The target is a Bacillaceae protein annotated as tRNA-Val4, or possibly one domain of it, and the binder is a 92-residue minibinder.

Target sequence: MSYSYSFTRTPSGRLLIKLPEEVALFSDFIELIATEERADEFISIVDQVMNGTHDEFEILFNAPTVVIKPDVTSVSLADILDNPPPEQYMETEEFRKLILVWKEKLPIRFINEDEEH

Starting binder: MPRRIEVSGKGLLVEIEVLEELSDELEEVLKRFLEEHLPGEYTLKLLPRPRDENDPRIVIRVLISARGFKSERSWRRFIRSFRRALRRFLRR

Structure prediction before any mutation:
Amino acid sequence: MSYSYSFTRTPSGRLLIKLPEEVALFSDFIELIATEERADEFISIVDQVMNGTHDEFEILFNAPTVVIKPDVTSVSLADILDNPPPEQYMETEEFRKLILVWKEKLPIRFINEDEEH
Amino acid sequence: MPRRIEVSGKGLLVEIEVLEELSDELEEVLKRFLEEHLPGEYTLKLLPRPRDENDPRIVIRVLISARGFKSERSWRRFIRSFRRALRRFLRR
């Protein structure tokens, strides 16, 4: 993936992903994906847009919205916030990779990392 | 110069986390809005949140196709109106 990323956890153990500022709004969307099944559903939507089955698909997930087009995907918080930040963009192939990166972390998202039983 | 464009290849998925006690009201608001403004069919489901049985929220999922809209402009207007109606509910 072309964008740098790092993971952190809240005090409650919730997984977060930090992205470069120019694409940071994508974290707001990605962090809402709670299961591998949901990640796979979103990857399938991305694939259907990239292969032409859909020419565009929009996902509104709580506050963030992504609009997936074949080459570029946008993310916004418009209409939910009074003063939303500007819309951001990444290549749709990079958005697909970002979902995969997040998906690989999902099996441990809610697991206590303390190895003592 | 008006033109008819094919919008059937476009879709919208909406997922909203909401307190379970508010879910019936939100479902009713959404169904009423969709039946008034959407020319085609939609799917609406209520989904539990996995792994946190103490979280009082559930997910309402709505899947909508642009099929039946006559133009991209009318589809975009519908999306803006839907978002606005949703914002009004969530700010209460």

The site centers on a target strand running from Glu56 to Phe61, flanked by Asp55 and Asn62. Nearby lie a helix bearing Arg38, Glu41 and Phe42, and a loop bearing Asp79 and Asp82. The binder's first strand pairs with the target strand, while its third strand and second helix add side-chain contacts.

Every structure and outcome described here is computed, not measured. Each mutant is compared with the template, the best design so far.

## Mutant 1: G9N

G9N is predicted to be strongly deleterious. Binder Gly9 sits in the loop just before the first strand and forms a backbone hydrogen bond with target Asp55. With asparagine there, the binder cannot be placed reliably, so the contacts offer no explanation.

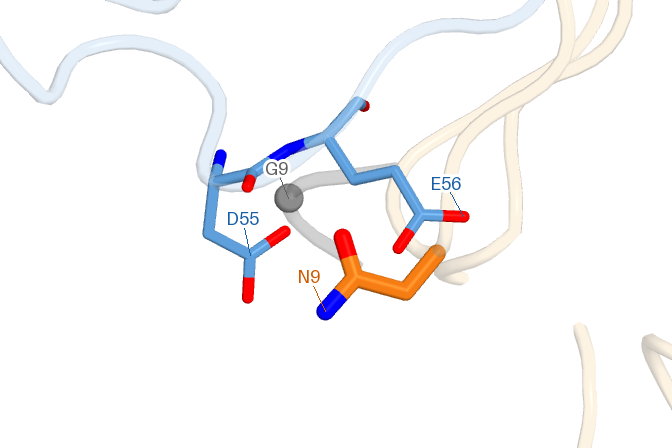
G9N overlaid on the template's pose, with the old residue in gray, the new one in orange, and target Asp55 and Glu56 in blue. Here and below, any dashes link polar atoms that lie close in one sampled model; some don't hold up in repeat predictions, and the text doesn't count them.

## Mutant 2: E17R and R91E

Together, E17R and R91E rank lower than the template. Binder Glu17, in the first strand, hydrogen-bonds to target Asn62, and binder Arg91, in the second helix, forms a salt bridge with target Asp82. Neither replacement finds a stable partner. The binder also shifts, and its Glu15 loses backbone pairing with the target. Either charge reversal could be responsible.

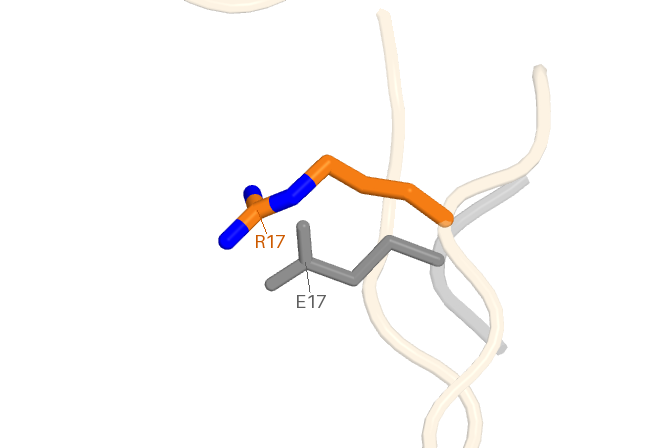
E17R with the template overlaid on the new pose, and no target residue near enough to draw.

## Mutant 3: I16F

The modelled interaction gets weaker with I16F. Ile16, in the binder's first strand, rests against target Asn62, which phenylalanine only grazes. The second helix also loses packing against target Glu58 and Thr65, suggesting that the larger ring disturbs the fit beyond its own position.

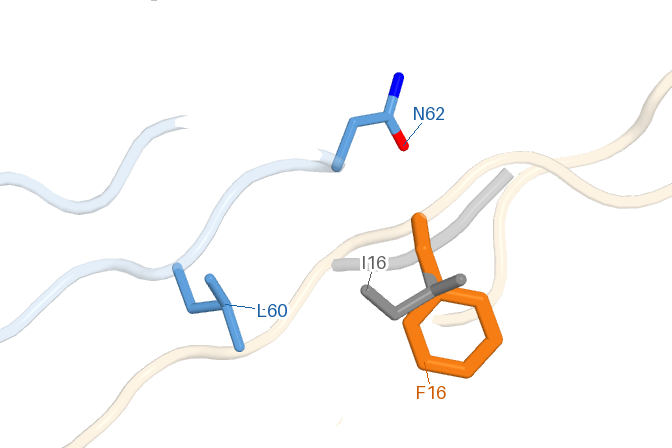
I16F beside target Leu60 and Asn62.

## Mutant 4: L12N

L12N scores far below the template. Binder Leu12 lies in the pairing strand, against target Glu58, and the mutant has no dependable binding pose. Asparagine is polar and a poor strand former, so it may undermine both packing and strand geometry.

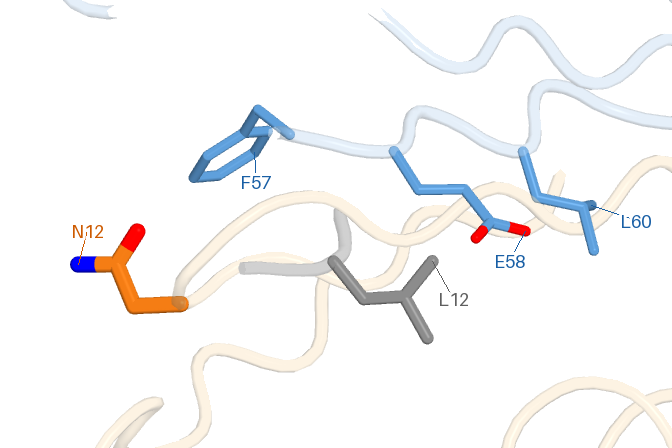
L12N superimposed on the template's pose, with target Phe57, Glu58 and Leu60.

## Mutant 5: G9E

With G9E, the design ranks much lower. No trustworthy complex emerges, so the fate of the backbone bond to target Asp55 is unknown. Repulsion from target Asp55 and Glu56 might contribute, but it cannot explain the similar result with uncharged asparagine.

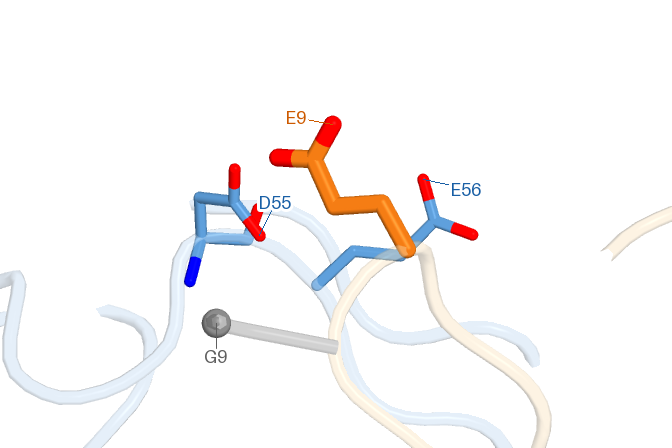
G9E laid over the template's pose, near target Asp55 and Glu56.

## Mutant 6: L12V and R76N

The combination of L12V and R76N is predicted to be deleterious. Valine preserves the binder strand's contact with target Glu58. In the second helix, however, Arg76 forms salt bridges with target Glu56 and Glu58, whereas the shorter, neutral asparagine makes no lasting contact. Lost charge pairing is a plausible cause, although the substitutions are not tested separately.

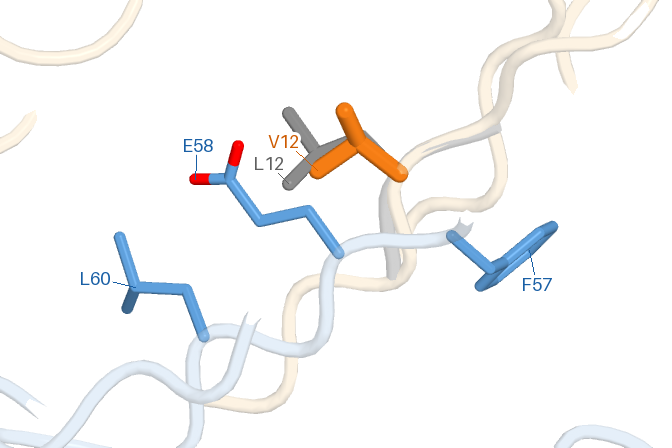
L12V alongside target Phe57, Glu58 and Leu60.

## Mutant 7: V14Y and R61Q

V14Y with R61Q weakens the modelled interaction. Tyrosine lies against target Leu60, as valine does. In the binder's third strand, Gln61 avoids arginine's like-charge approach to target Arg38 but reduces the salt bridge with target Glu41 to a hydrogen bond. The binder shifts and loses hydrogen bonds to target Asn62, which new ones to His54 and Glu56 apparently do not offset.

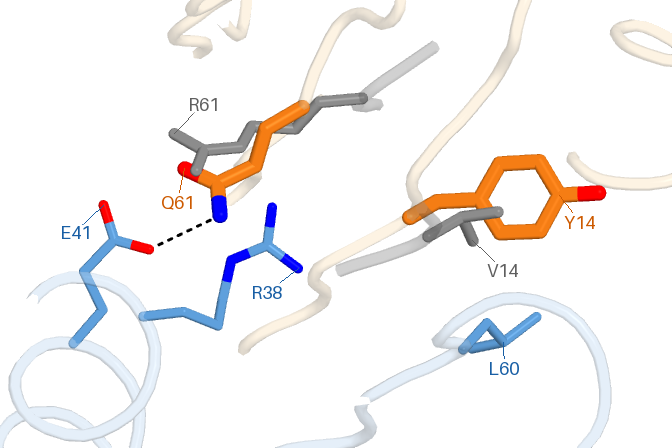
R61Q and V14Y with target Arg38, Glu41 and Leu60.

## Mutant 8: L12N and R91K

Pairing L12N with R91K gives a mutant that ranks far lower. In the template, these positions contact target Glu58 and Asp82, respectively, but the mutant's placement is too uncertain to interpret. L12N alone behaves the same way, so little can be learned about the charge-preserving R91K.

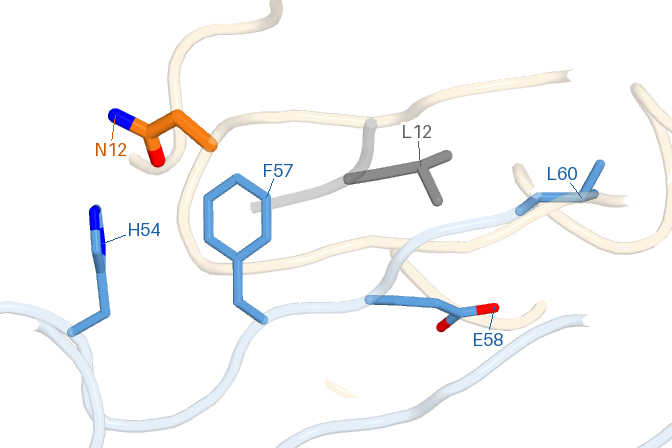
L12N mapped onto the template's pose, with target His54, Phe57, Glu58 and Leu60.

## Mutant 9: K10A and V14Y

K10A plus V14Y is predicted to be highly deleterious. Binder Lys10, at the start of the first strand, forms a salt bridge with target Glu56, which alanine hardly reaches. Binder Tyr14 keeps the contact with target Leu60. Removing a positive charge beside an acidic surface probably hurts, though the tyrosine, also present in mutant 7, may share the blame.

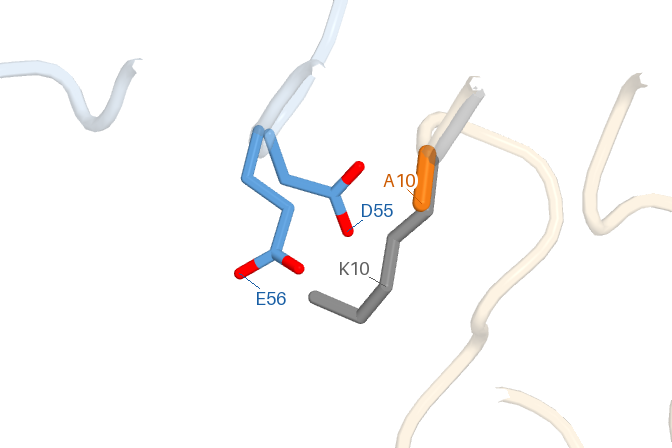
K10A next to target Asp55 and Glu56.

## Mutant 10: G9I

G9I is predicted to be neutral, and the template stays. Isoleucine retains the backbone bond to target Asp55, adds a hydrogen bond to target His54, and nestles against both. This loop position therefore does not strictly require glycine, and bulk alone cannot explain the asparagine and glutamate results.

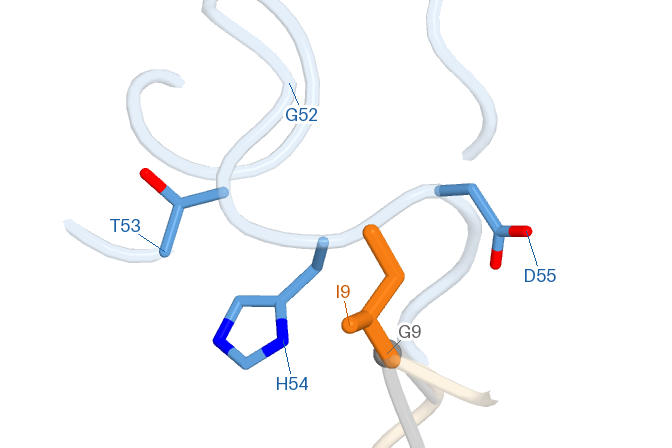
G9I with target Gly52, Thr53, His54 and Asp55.

## Mutant 11: L12S

L12S makes the modelled interaction much weaker. Serine hydrogen-bonds to target Glu58 in place of leucine's packing, while Glu58 loses its contact with binder Ile79 and its salt bridge with binder Arg83. Taken with L12N and the milder loss in the valine-containing mutant, this suggests that binder position 12 prefers a hydrophobic side chain, even beside a charged residue.

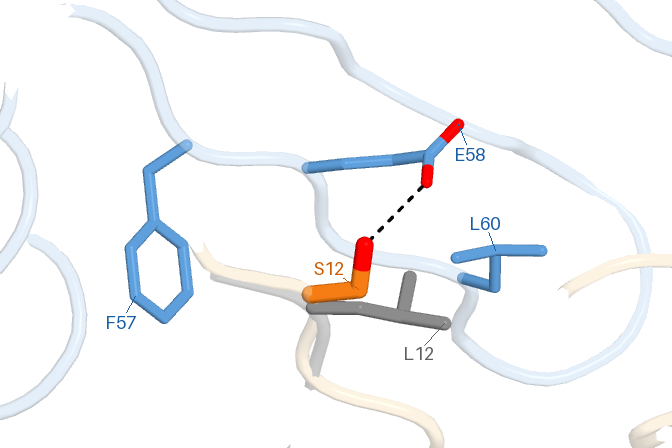
L12S near target Phe57, Glu58 and Leu60.

## Mutant 12: L13F and R87H

The mutant carrying L13F and R87H scores far below the template. Like leucine, binder Phe13 pairs with the target strand and touches target Phe42 and Ile59. In the second helix, His87 keeps the hydrogen bond to target Asp79 but lacks arginine's salt bridge with Asp82. The lost charge or crowding by the phenyl ring could matter, but these modest contact changes do not clearly explain so large a drop.

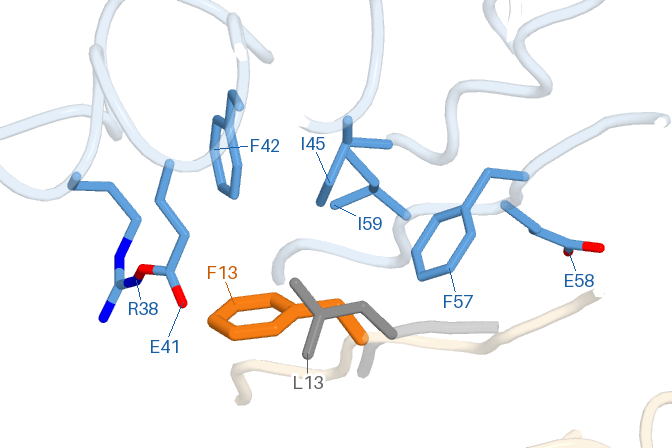
L13F among target Arg38, Glu41, Phe42, Ile45, Phe57, Glu58 and Ile59.

## Mutant 13: E17D and I79K

E17D with I79K is predicted to be beneficial, and this mutant becomes the template. The shorter Asp17 maintains the binder's hydrogen bonds to target Asn62. In the second helix, Lys79 turns a nonpolar contact with target Glu58 into a salt bridge, although binder Arg76 and Arg83 give up some contacts. Better charge matching is an appealing explanation, but neither substitution is isolated.

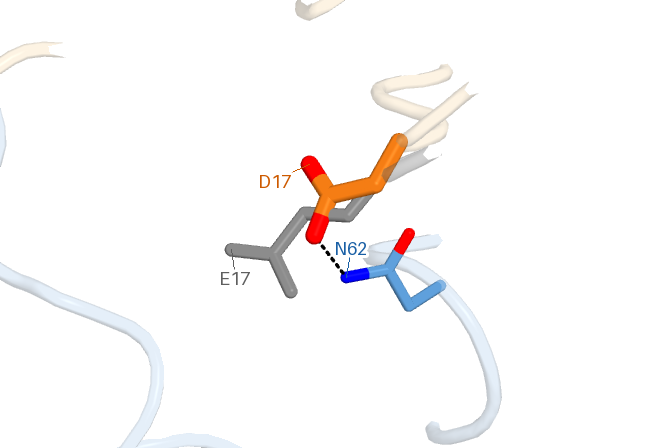
E17D beside target Asn62.

## Mutant 14: D17E and K79E

D17E combined with K79E ranks lower than the new template. Binder Glu17 engages target Asn62 just as aspartate does. Binder Glu79, however, puts a negative charge beside target Glu58 where lysine forms a salt bridge, and binder Lys10 loses its hold on target Glu56. This fits a preference for positive charge at position 79, though position 17 again changes with it.

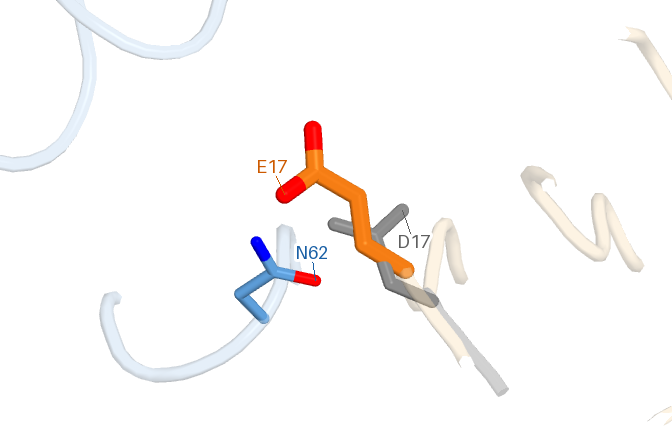
D17E beside target Asn62.

## Mutant 15: R83K

R83K strengthens the modelled interaction and is carried forward. In the template, Arg83 of the second helix forms a salt bridge only with target Glu58. Lysine bridges both Glu58 and Asp79, and binder Arg91 regains its pairing with target Asp82, although binder Gly11 loses a backbone bond to target Glu56. Since the charge is unchanged, lysine's smaller head group may simply fit better between the acids.

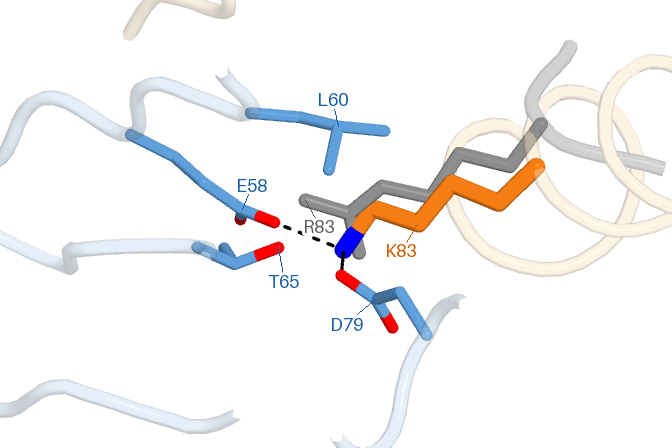
R83K with target Glu58, Leu60, Thr65 and Asp79.

## Mutant 16: G9N

On this template, G9N scores about the same and is not kept. Both glycine and asparagine hydrogen-bond through their backbone to target His54 and Asp55. The contrast with mutant 1 shows that a substitution's predicted effect depends on its background. Perhaps the intervening changes anchor the binder well enough to tolerate an altered loop.

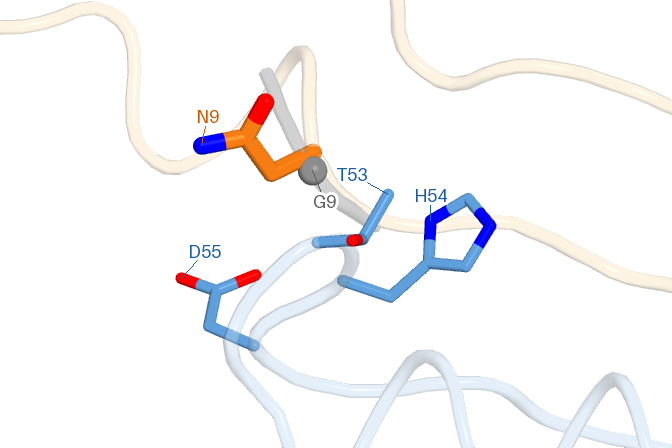
G9N near target Thr53, His54 and Asp55.

## Mutant 17: L63F and K83R

L63F together with K83R ranks much lower. In the binder's third strand, Phe63 presses against target Phe57, which leucine only brushes. Binder Arg83 keeps target Glu58 and hydrogen-bonds to Thr65, but the salt bridge to Asp79 disappears, as does that between binder Arg91 and target Asp82. Undoing R83K probably explains part of the drop, and its size suggests that L63F adds a cost despite the closer contact.

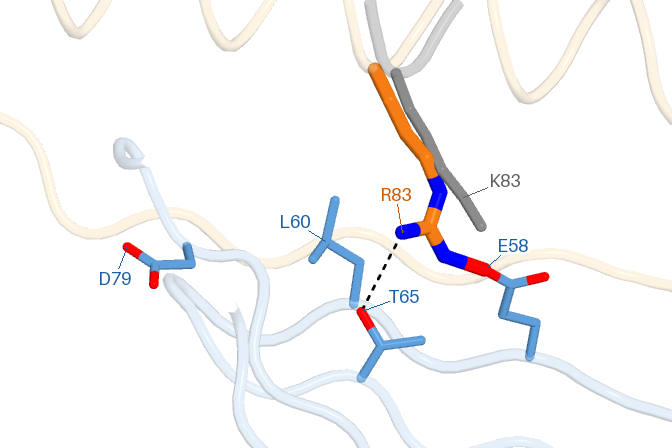
K83R with target Glu58, Leu60, Thr65 and Asp79.

## Mutant 18: E15S and R91M

E15S and R91M leave the modelled interaction essentially unchanged, and neither is adopted. Binder Ser15 preserves the strand pairing and trades a salt bridge with target Arg38 for a hydrogen bond. Binder Met91 gives up the bridge to target Asp82 and just skims Ile80. New contacts from binder Leu13 to target Phe42, and from binder Arg87 to target Ile80, may compensate.

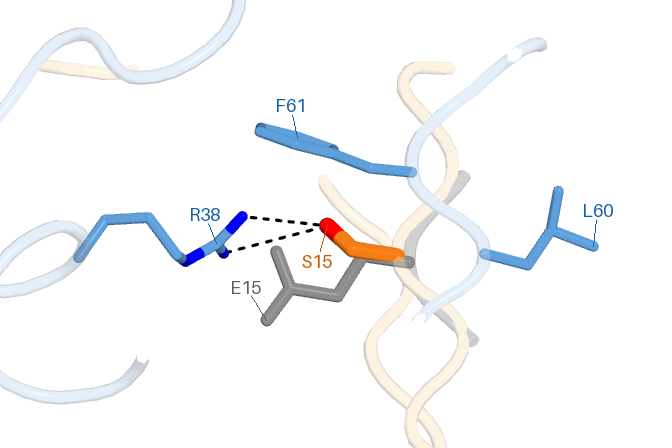
E15S alongside target Arg38, Leu60 and Phe61.

## The final design

The best design is mutant 15, which carries E17D, I79K and R83K. It ranks far higher than the starting binder, and its interface is predicted with confidence.

Final binder: MPRRIEVSGKGLLVEIDVLEELSDELEEVLKRFLEEHLPGEYTLKLLPRPRDENDPRIVIRVLISARGFKSERSWRRFKRSFKRALRRFLRR

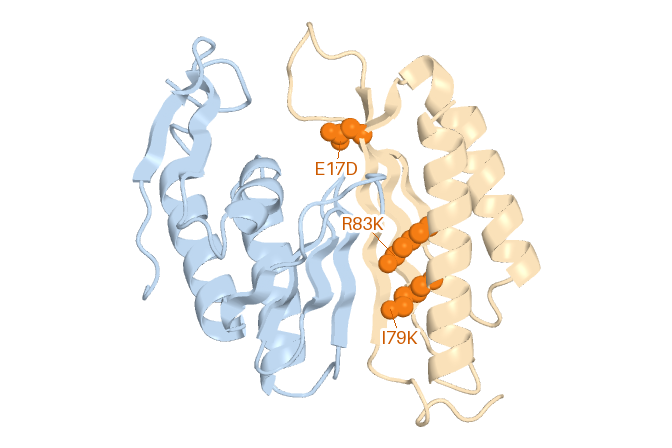
The final complex, with the target in pale blue, the binder in pale orange, and side chains that differ from the start as orange spheres.

## What this target wants from a binder

The predictions favor a binder strand, spanning positions 10 to 17, that pairs with the target's backbone through to Asn62. Along it they favor lysine at 10 facing target Asp55 and Glu56, aliphatic side chains at 12, 13, 14 and 16, and a hydrogen-bonding residue such as aspartate at 17.

They also favor positive charge along the second helix: Lys79 toward target Glu56 and Glu58, Lys83 between target Glu58 and Asp79, and Arg87 toward target Asp82. Of these, only the preference for lysine over arginine at 83 is tested alone. The salt bridges from binder positions 15 and 91 appear dispensable, at least when replaced together.

The models argue against small polar residues at binder position 12 and phenylalanine at 16. Less directly, they discourage aromatic rings at 13, 14 and 63, acids at 79 or 91, and removing the positive charge at 10, 61, 76 or 87. Glycine remains the safest choice at 9, where no replacement ranks higher and tolerance depends on the rest of the design.